# Building against an open strand on D-aminoacyl-tRNA deacylase

An exposed β-strand poses a chemical problem: its backbone offers hydrogen bonds, but a binder must supply partners while also accommodating the oily and charged side chains nearby. Our site, on bacterial D-aminoacyl-tRNA deacylase, combines such a strand with a helix and neighboring loops.

Target sequence: MRVIVQRVLSASVASGDESAVHIGPGLLVLSGIAPADDQAALGWMCRKVVNLRIFDDEAGRMNRSVKDIGGEILLVSQFTLYSDVSSGNRPGFSGAAGYDIAKPLFEKFHQMVQQEMERPVATGWYGEHMQVALVNDGPVTLIIDSPTRS

Starting 84-residue minibinder: GSKFARFRIRLSKETVKSEEEALRAVEEFIRRVREAVEEGKTDIEVIIEYEELPEVAEAFDEAIARVMRIASGQNLIIYIQPPQ

Co-folded model of the target and the binder:
């Protein structure tokens, strides 16, 4: 599983006929599911995203997680995080799971992150064309791969 | 010239044998990142390769927190990945 985590002052997602979904200070999390991803990979990533200490405490030290600051998470599916351009300028996406595998796992990941946060986690519309807006706070971007199983 | 700097640290059983050794490796890694910031680098890329091991856990958290503290004022990208 691969995620991109961006620390934000605000973020939003919109699609077609839907009202935009907004968050204030917190994290925008773009997630891609690989075919071999299982509950252990989702759980590891969930705990990592929620508990990363990338927010300042009262002394200006990076000691706080998004949960510690009462922040919000916007979780958006993004299979193109598995893009491969090693063979040319046309991206391949063979590292990403297909829709029928990826959607249920993404929905499970969303529920797991929501449980770990102990508050609602915002999300978009799986498989839809979406417009994502953000104000990155930094900027700070983390690209996180889950451990491989062997 | 280039305002870009890239730094890689591997926290794995192949590279560190104890928690003390892992924390020492992080301290040296952070020193190099700080020097780049002080030299005026504006674009910082950090690659943290790690195994999930007890002896690495504290060093891994410390590496992330300290990179954020010294380089969050720059254009900062952090890659967190298994060893290649």
């Amino acid at each position: 599983m691969r995620v991109i985590v961006q620390r934000v002052l605000s973020a939003s997602v919109a699609s077609g006929d839907e009202s935009a979904v907004h968050i204030g200070p917190g994290l925008l999390v773009l997630s891609g599911i690989a075919p071999a991803d299982d509950q252990a990979a989702l759980g590891w990533m969930c705990r990592k995203v929620v508990n990363l200490r990338i927010f300042d405490d009262e002394a200006g030290r990076m000691n706080r997680s998004v949960k510690d600051i009462g922040g919000e998470i916007l979780l958006v599916s993004q299979f193109t995080l598995y893009s491969d351009v090693s063979s040319g300028n046309r991206p391949g996406f063979s590292g990403a799971a297909g829709y029928d595998i990826a959607k249920p796992l993404f929905e499970k990941f969303h529920q797991m992150v929501q449980q770990e946060m102990e508050r609602p986690v915002a999300t978009g519309w799986y498989g839809e064309h979406m417009q994502v807006a953000l104000v990155n706070d930094g900027p700070v971007t983390l690209i996180i791969d889950s451990p491989t199983r062997s | 010239g280039s305002k870009f700097a890239r730094f890689r640290i591997r926290l794995s059983k192949e590279t560190v044998k104890s928690e003390e050794e892992a924390l020492r490796a992080v301290e040296e890694f952070i020193r190099r990142v700080r020097e780049a910031v002080e030299e005026g680098k504006t674009d910082i890329e950090v690659i943290i390769e790690y195994e999930e091991l007890p002896e690495v856990a504290e060093a891994f958290d410390e590496a992330i927190a300290r990179v954020m503290r010294i380089a969050s004022g720059q254009n900062l990208i952090i890659y967190i990945q298994p060893p290649q």

All structures here are computed, and every verdict on binding is a prediction from the modeled interface, with nothing measured.

Initially, the binder's third strand pairs with the target backbone from Thr141 to Asp145, while its second helix lies against target Lys48, Leu52, Ile54, Met62 and Val140. Each candidate mutates the running best binder and is compared with it.

## The second helix and third strand

What happens on changing isoleucine 64 to asparagine?

Result: Predicted affinity falls. Ile64 rests against target Leu52, whereas the mutant cannot be placed reliably. A polar amide is probably a poor partner for that leucine.

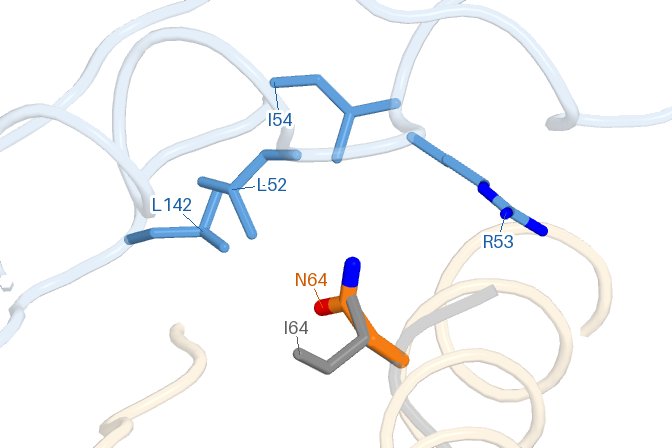
Isoleucine 64 to asparagine near target Leu52 and Ile54, with the old side chain gray, the new one orange and target residues blue. Each close-up shows one of several predicted models, with close polar atoms joined by dashes; the discussion ignores those that don't recur across predictions.

How does serine 72 to lysine fare?

Result: Predicted binding is about the same. The loop serine grazes target Met62 and Gly138 through Val140; lysine forms a salt bridge with target Asp56. Shedding water from both charges may cancel the benefit.

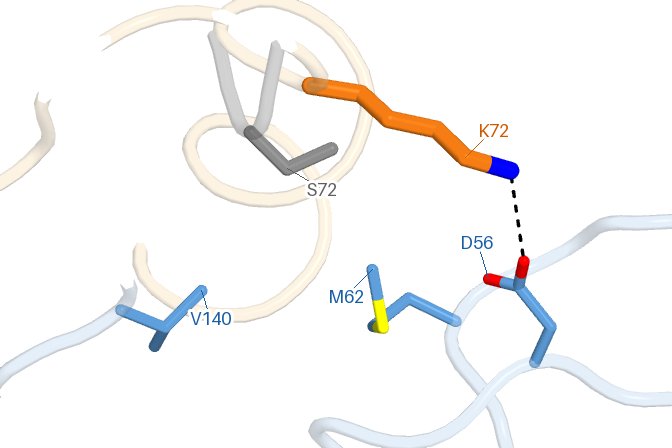
Serine 72 to lysine, with target Asp56, Met62 and Val140.

What about isoleucine 78 to lysine together with tyrosine 79 to phenylalanine?

Result: The pair is expected to reduce affinity sharply. Originally, Ile78 pairs with the target strand and touches its Leu142, while Tyr79 leans on its Ile143. No dependable arrangement emerges afterward. Burying a charge is a plausible cause, though neither mutation is tested alone.

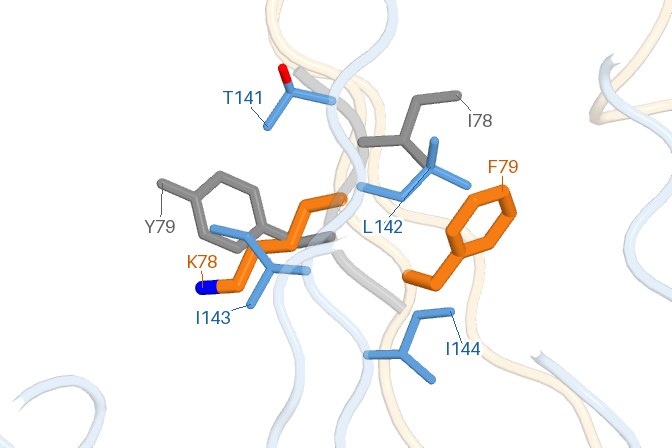
Isoleucine 78 to lysine and tyrosine 79 to phenylalanine, along target Thr141 to Ile144.

## Loops and neighboring contacts

Does changing glutamate 52 to proline matter?

Result: Predicted affinity hardly moves. A hydrogen bond to target Trp44 disappears, while the new proline and binder Pro82 settle against target Pro147. The exchange seems roughly even.

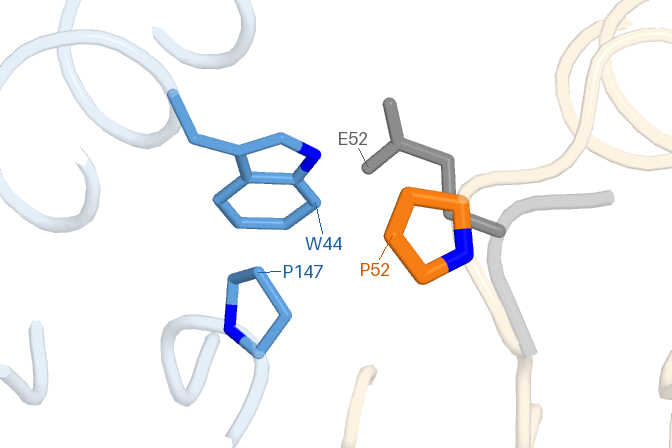
Glutamate 52 to proline, with target Trp44 and Pro147.

How about methionine 68 to leucine?

Result: Predicted binding holds steady. Leucine keeps methionine's contacts with target Met62 and Val140 but loses Ile54. Polar links appear elsewhere, including a salt bridge from binder Asp61 to target Arg53, without a net gain.

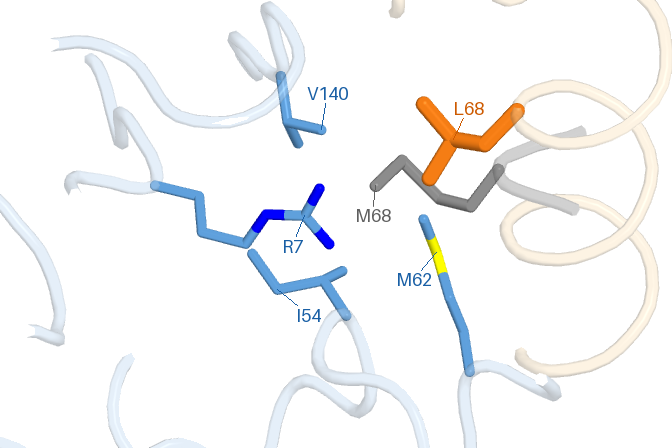
Methionine 68 to leucine, among target Ile54, Met62 and Val140.

What follows from aspartate 61 to tryptophan plus leucine 76 to methionine?

Result: Predicted binding is weaker. Before the change, Asp61 skirts target Arg53 and Leu76 makes a backbone hydrogen bond with target Thr141. The mutant's placement is uncertain, so either the bulky ring or the more flexible strand residue could be responsible.

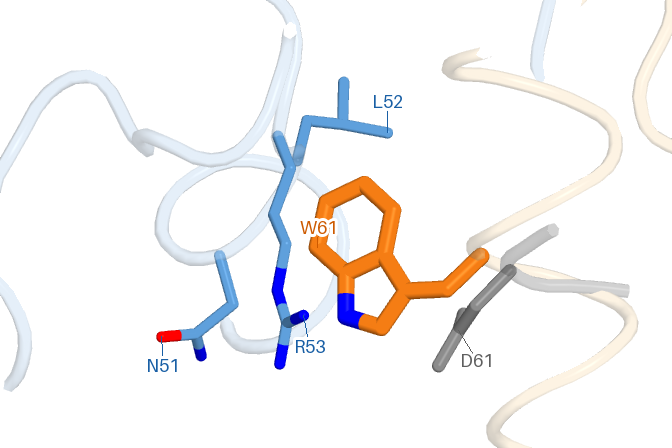
Aspartate 61 to tryptophan, beside target Asn51, Leu52 and Arg53.

And arginine 69 to histidine with proline 82 to tyrosine?

Result: Together they are expected to reduce affinity. Arg69 only brushes target Arg61 and Met62, as Pro82 does target Asp145 through Thr148. Those light contacts do not explain why the mutant lacks a convincing fit.

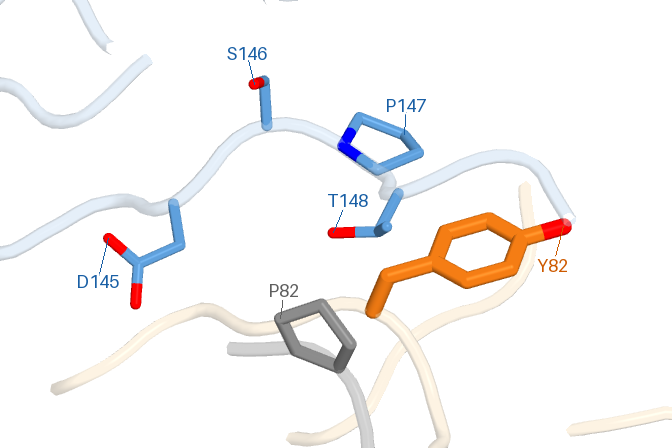
Proline 82 to tyrosine, beside target Asp145 through Thr148.

What does isoleucine 80 to glutamate do alongside proline 82 to threonine?

Result: Predicted affinity falls steeply. Ile80 hydrogen-bonds to the backbone of target Ile143 and Asp145 and covers Ile144; the mutant has no trustworthy placement. A carboxylate probably suits this oily patch badly, but losing the rigid proline may contribute.

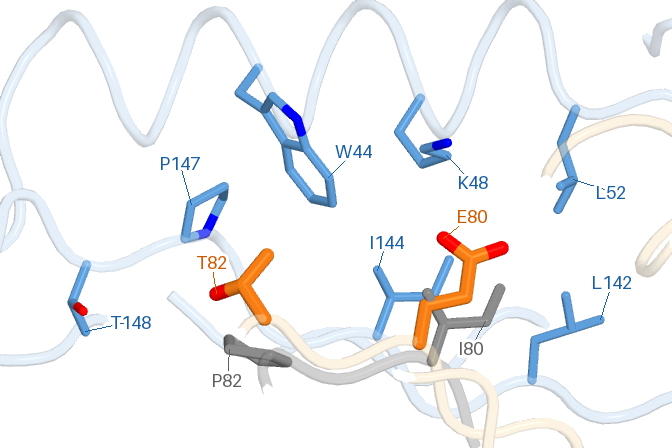
Isoleucine 80 to glutamate and proline 82 to threonine, near target Trp44, Ile144 and Pro147.

## The helix face and the rim

What comes of methionine 68 to threonine?

Result: Predicted binding is stronger, making this the running best. Threonine retains the contacts with target Ile54, Met62 and Val140. Binder Leu76 now also meets target Val140 and hydrogen-bonds to the Pro139 backbone. Being shorter than methionine or leucine, threonine may let the strand settle closer.

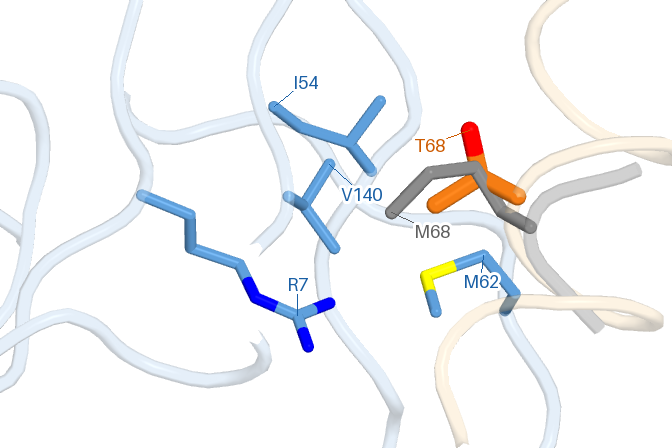
Methionine 68 to threonine, among target Ile54, Met62 and Val140.

With Thr68 in place, how does glutamate 52 to phenylalanine compare?

Result: Predicted affinity is essentially unchanged. In this background glutamate only skims target Trp44 and Pro147, while the ring lies against both. Extra contact at this rim apparently buys little.

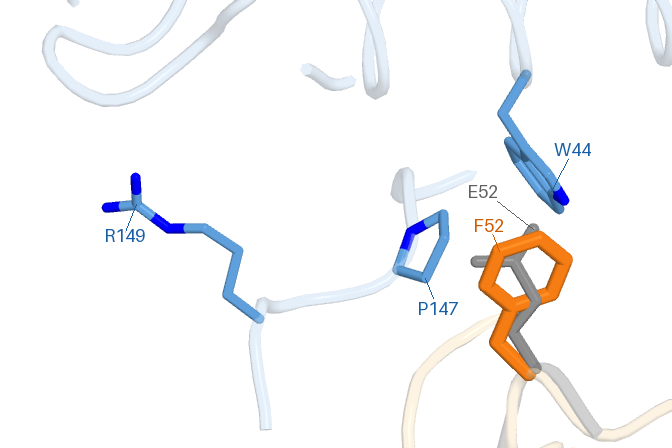
Glutamate 52 to phenylalanine, with target Trp44, Pro147 and Arg149.

What is the effect of alanine 65 to phenylalanine?

Result: This mutation is expected to reduce affinity. Alanine sits against target Arg53; phenylalanine also reaches Met62 and Asn63, but binder Leu76 loses target Val140. The ring may wedge the partners apart.

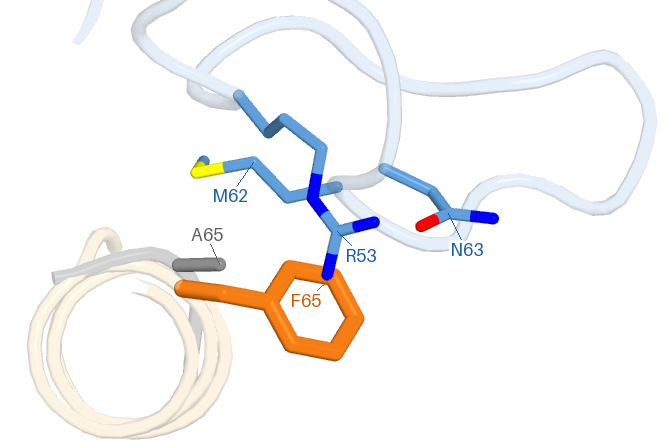
Alanine 65 to phenylalanine, beside target Arg53, Met62 and Asn63.

## Along the third strand

What happens with glutamine 74 to leucine?

Result: Predicted affinity rises, and Leu74 joins the running best. Glutamine makes glancing contact with target Pro139, and leucine is similarly peripheral to Gly138 and Pro139. The contacts offer no clear explanation.

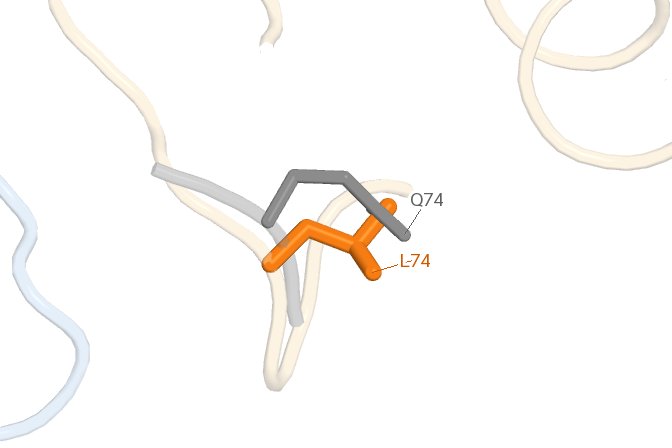
Glutamine 74 to leucine, with no target residue close enough to draw.

How does isoleucine 77 to threonine do?

Result: It is expected to enhance affinity and is carried forward. Isoleucine presses on target Thr141 and Ile143, which threonine only grazes. Threonine keeps the branched shape that favors strands and may suit a partly exposed spot, though reduced contact alone does not explain the gain.

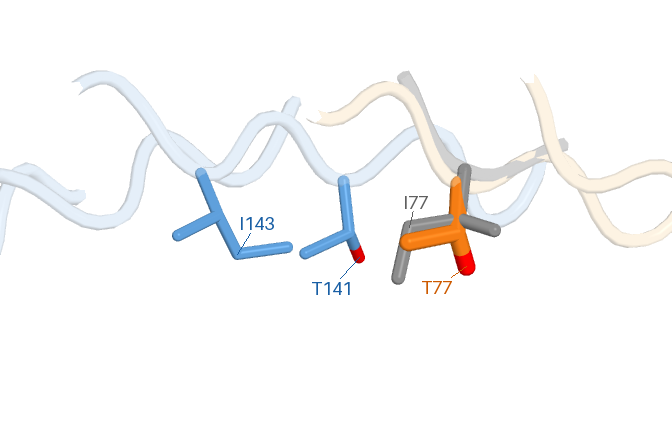
Isoleucine 77 to threonine, opposite target Thr141 and Ile143.

What about isoleucine 78 to tryptophan?

Result: Predicted binding weakens. Both residues hydrogen-bond to the backbone of target Thr141 and Ile143 and touch Leu142. With the same partners retained, the cause is unclear; the large ring may fit less comfortably.

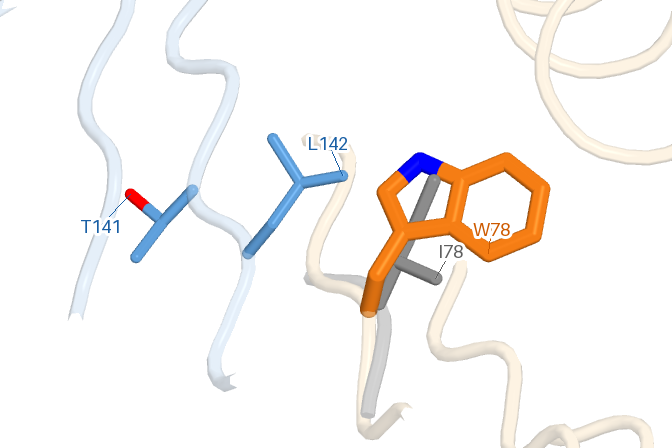
Isoleucine 78 to tryptophan, with target Thr141 and Leu142.

## Across the helix and its surroundings

How does alanine 65 to isoleucine compare?

Result: Predicted affinity drops. Isoleucine keeps target Arg53 and adds Asn63, but binder Glu62 loses its salt bridge to Arg53, and binder Glu52 slips off target Trp44. Added bulk seems to disturb the wider fit.

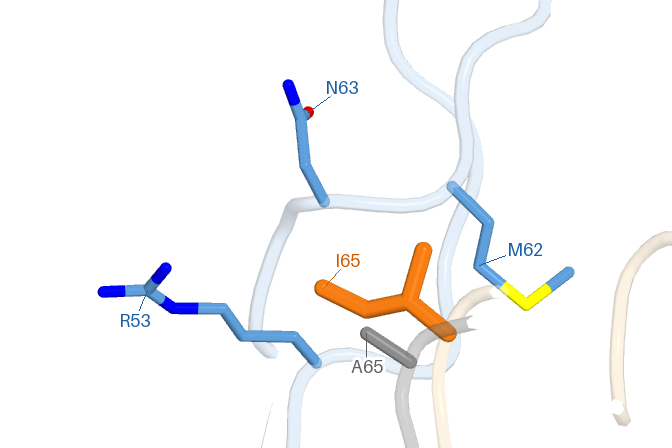
Alanine 65 to isoleucine, beside target Arg53, Met62 and Asn63.

What do glutamate 52 to aspartate and tyrosine 79 to isoleucine do together?

Result: Predicted binding is stronger, and both enter the running best. Position 52 trades its contact and hydrogen bond with target Trp44 for contact with Pro147. Isoleucine, a good strand former, lies against target Ile143 as tyrosine does. The credit cannot be divided between them.

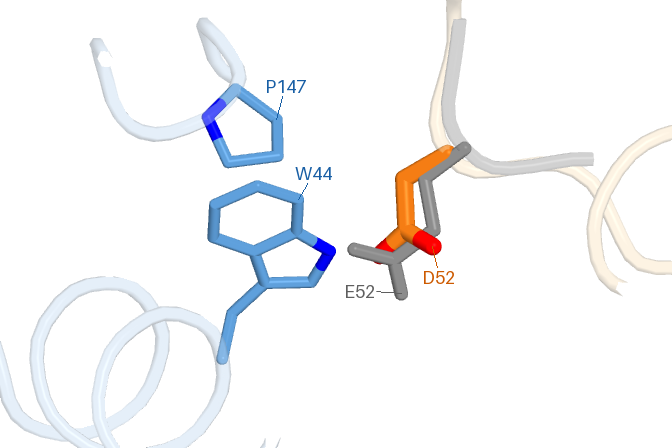
Glutamate 52 to aspartate, with target Trp44 and Pro147.

What follows from alanine 65 to valine?

Result: Valine is expected to reduce affinity. It touches target Arg53 and Met62, but alanine's backbone hydrogen bond to target Asn63 goes, as do binder Arg69's bonds to the backbone of target Gly60 and Arg61. All three larger replacements cost contacts elsewhere, suggesting tight space.

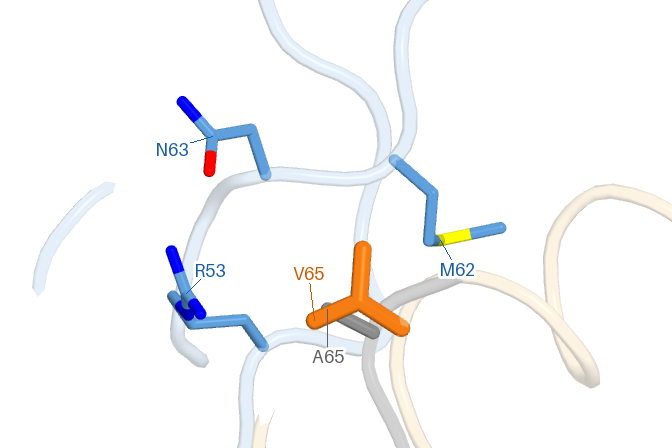
Alanine 65 to valine, beside target Arg53, Met62 and Asn63.

Does isoleucine 70 to valine make a difference?

Result: Predicted binding stays about level, so Ile70 remains. Neither residue makes lasting contact with the target. Binder Arg69 loses its hydrogen bond to target Gly60, at little apparent cost.

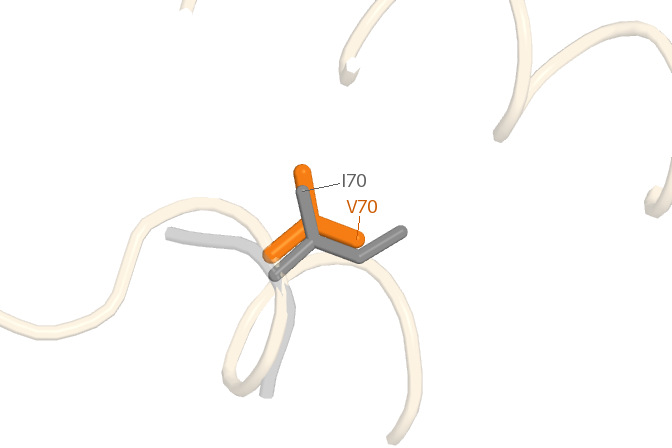
Isoleucine 70 to valine, with no target residue close enough to draw.

## What this target wants

The best design carries Asp52, Thr68, Leu74, Thr77 and Ile79. Its interface is modeled with confidence, and its predicted binding is far stronger than the starting design's.

Final sequence: GSKFARFRIRLSKETVKSEEEALRAVEEFIRRVREAVEEGKTDIEVIIEYEDLPEVAEAFDEAIARVTRIASGLNLTIIIQPPQ

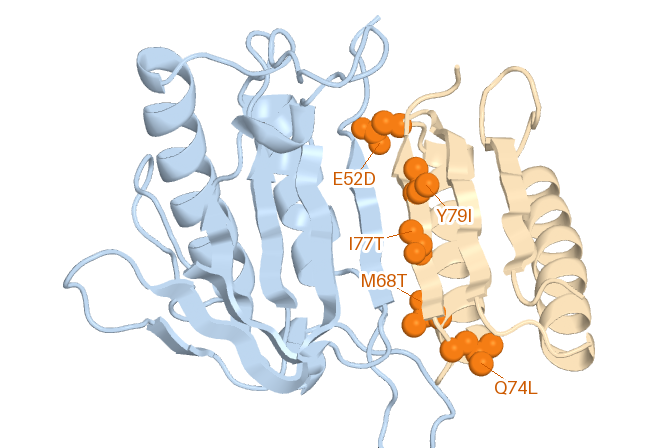
The final complex, with the target pale blue, the binder pale orange and side chains that differ from the start as orange spheres.

The predictions favor a binder strand whose Leu76, Ile78 and Ile80 pair with the target backbone from Pro139 to Asp145, laying aliphatic side chains on target Val140, Leu142 and Ile144. Between them, they favor threonine at 77 and accept isoleucine at 79.

On the binder's helix, the preferred pattern is hydrophobic Ile64 against target Leu52, tiny Ala65 against Arg53 and compact Thr68 against Ile54. Binder Phe60 covers target Trp44 and Lys48. Around this core, binder Asp61 and Glu62 form salt bridges with target Lys48 and Arg53, while binder Arg69 reaches the target's loop backbone. Binder position 52 tolerates varied chemistry, and leucine is favored at 74.

The predictions argue against asparagine at 64, larger side chains at 65, tryptophan at 78 and, on evidence from paired mutations only, charges at 78 or 80.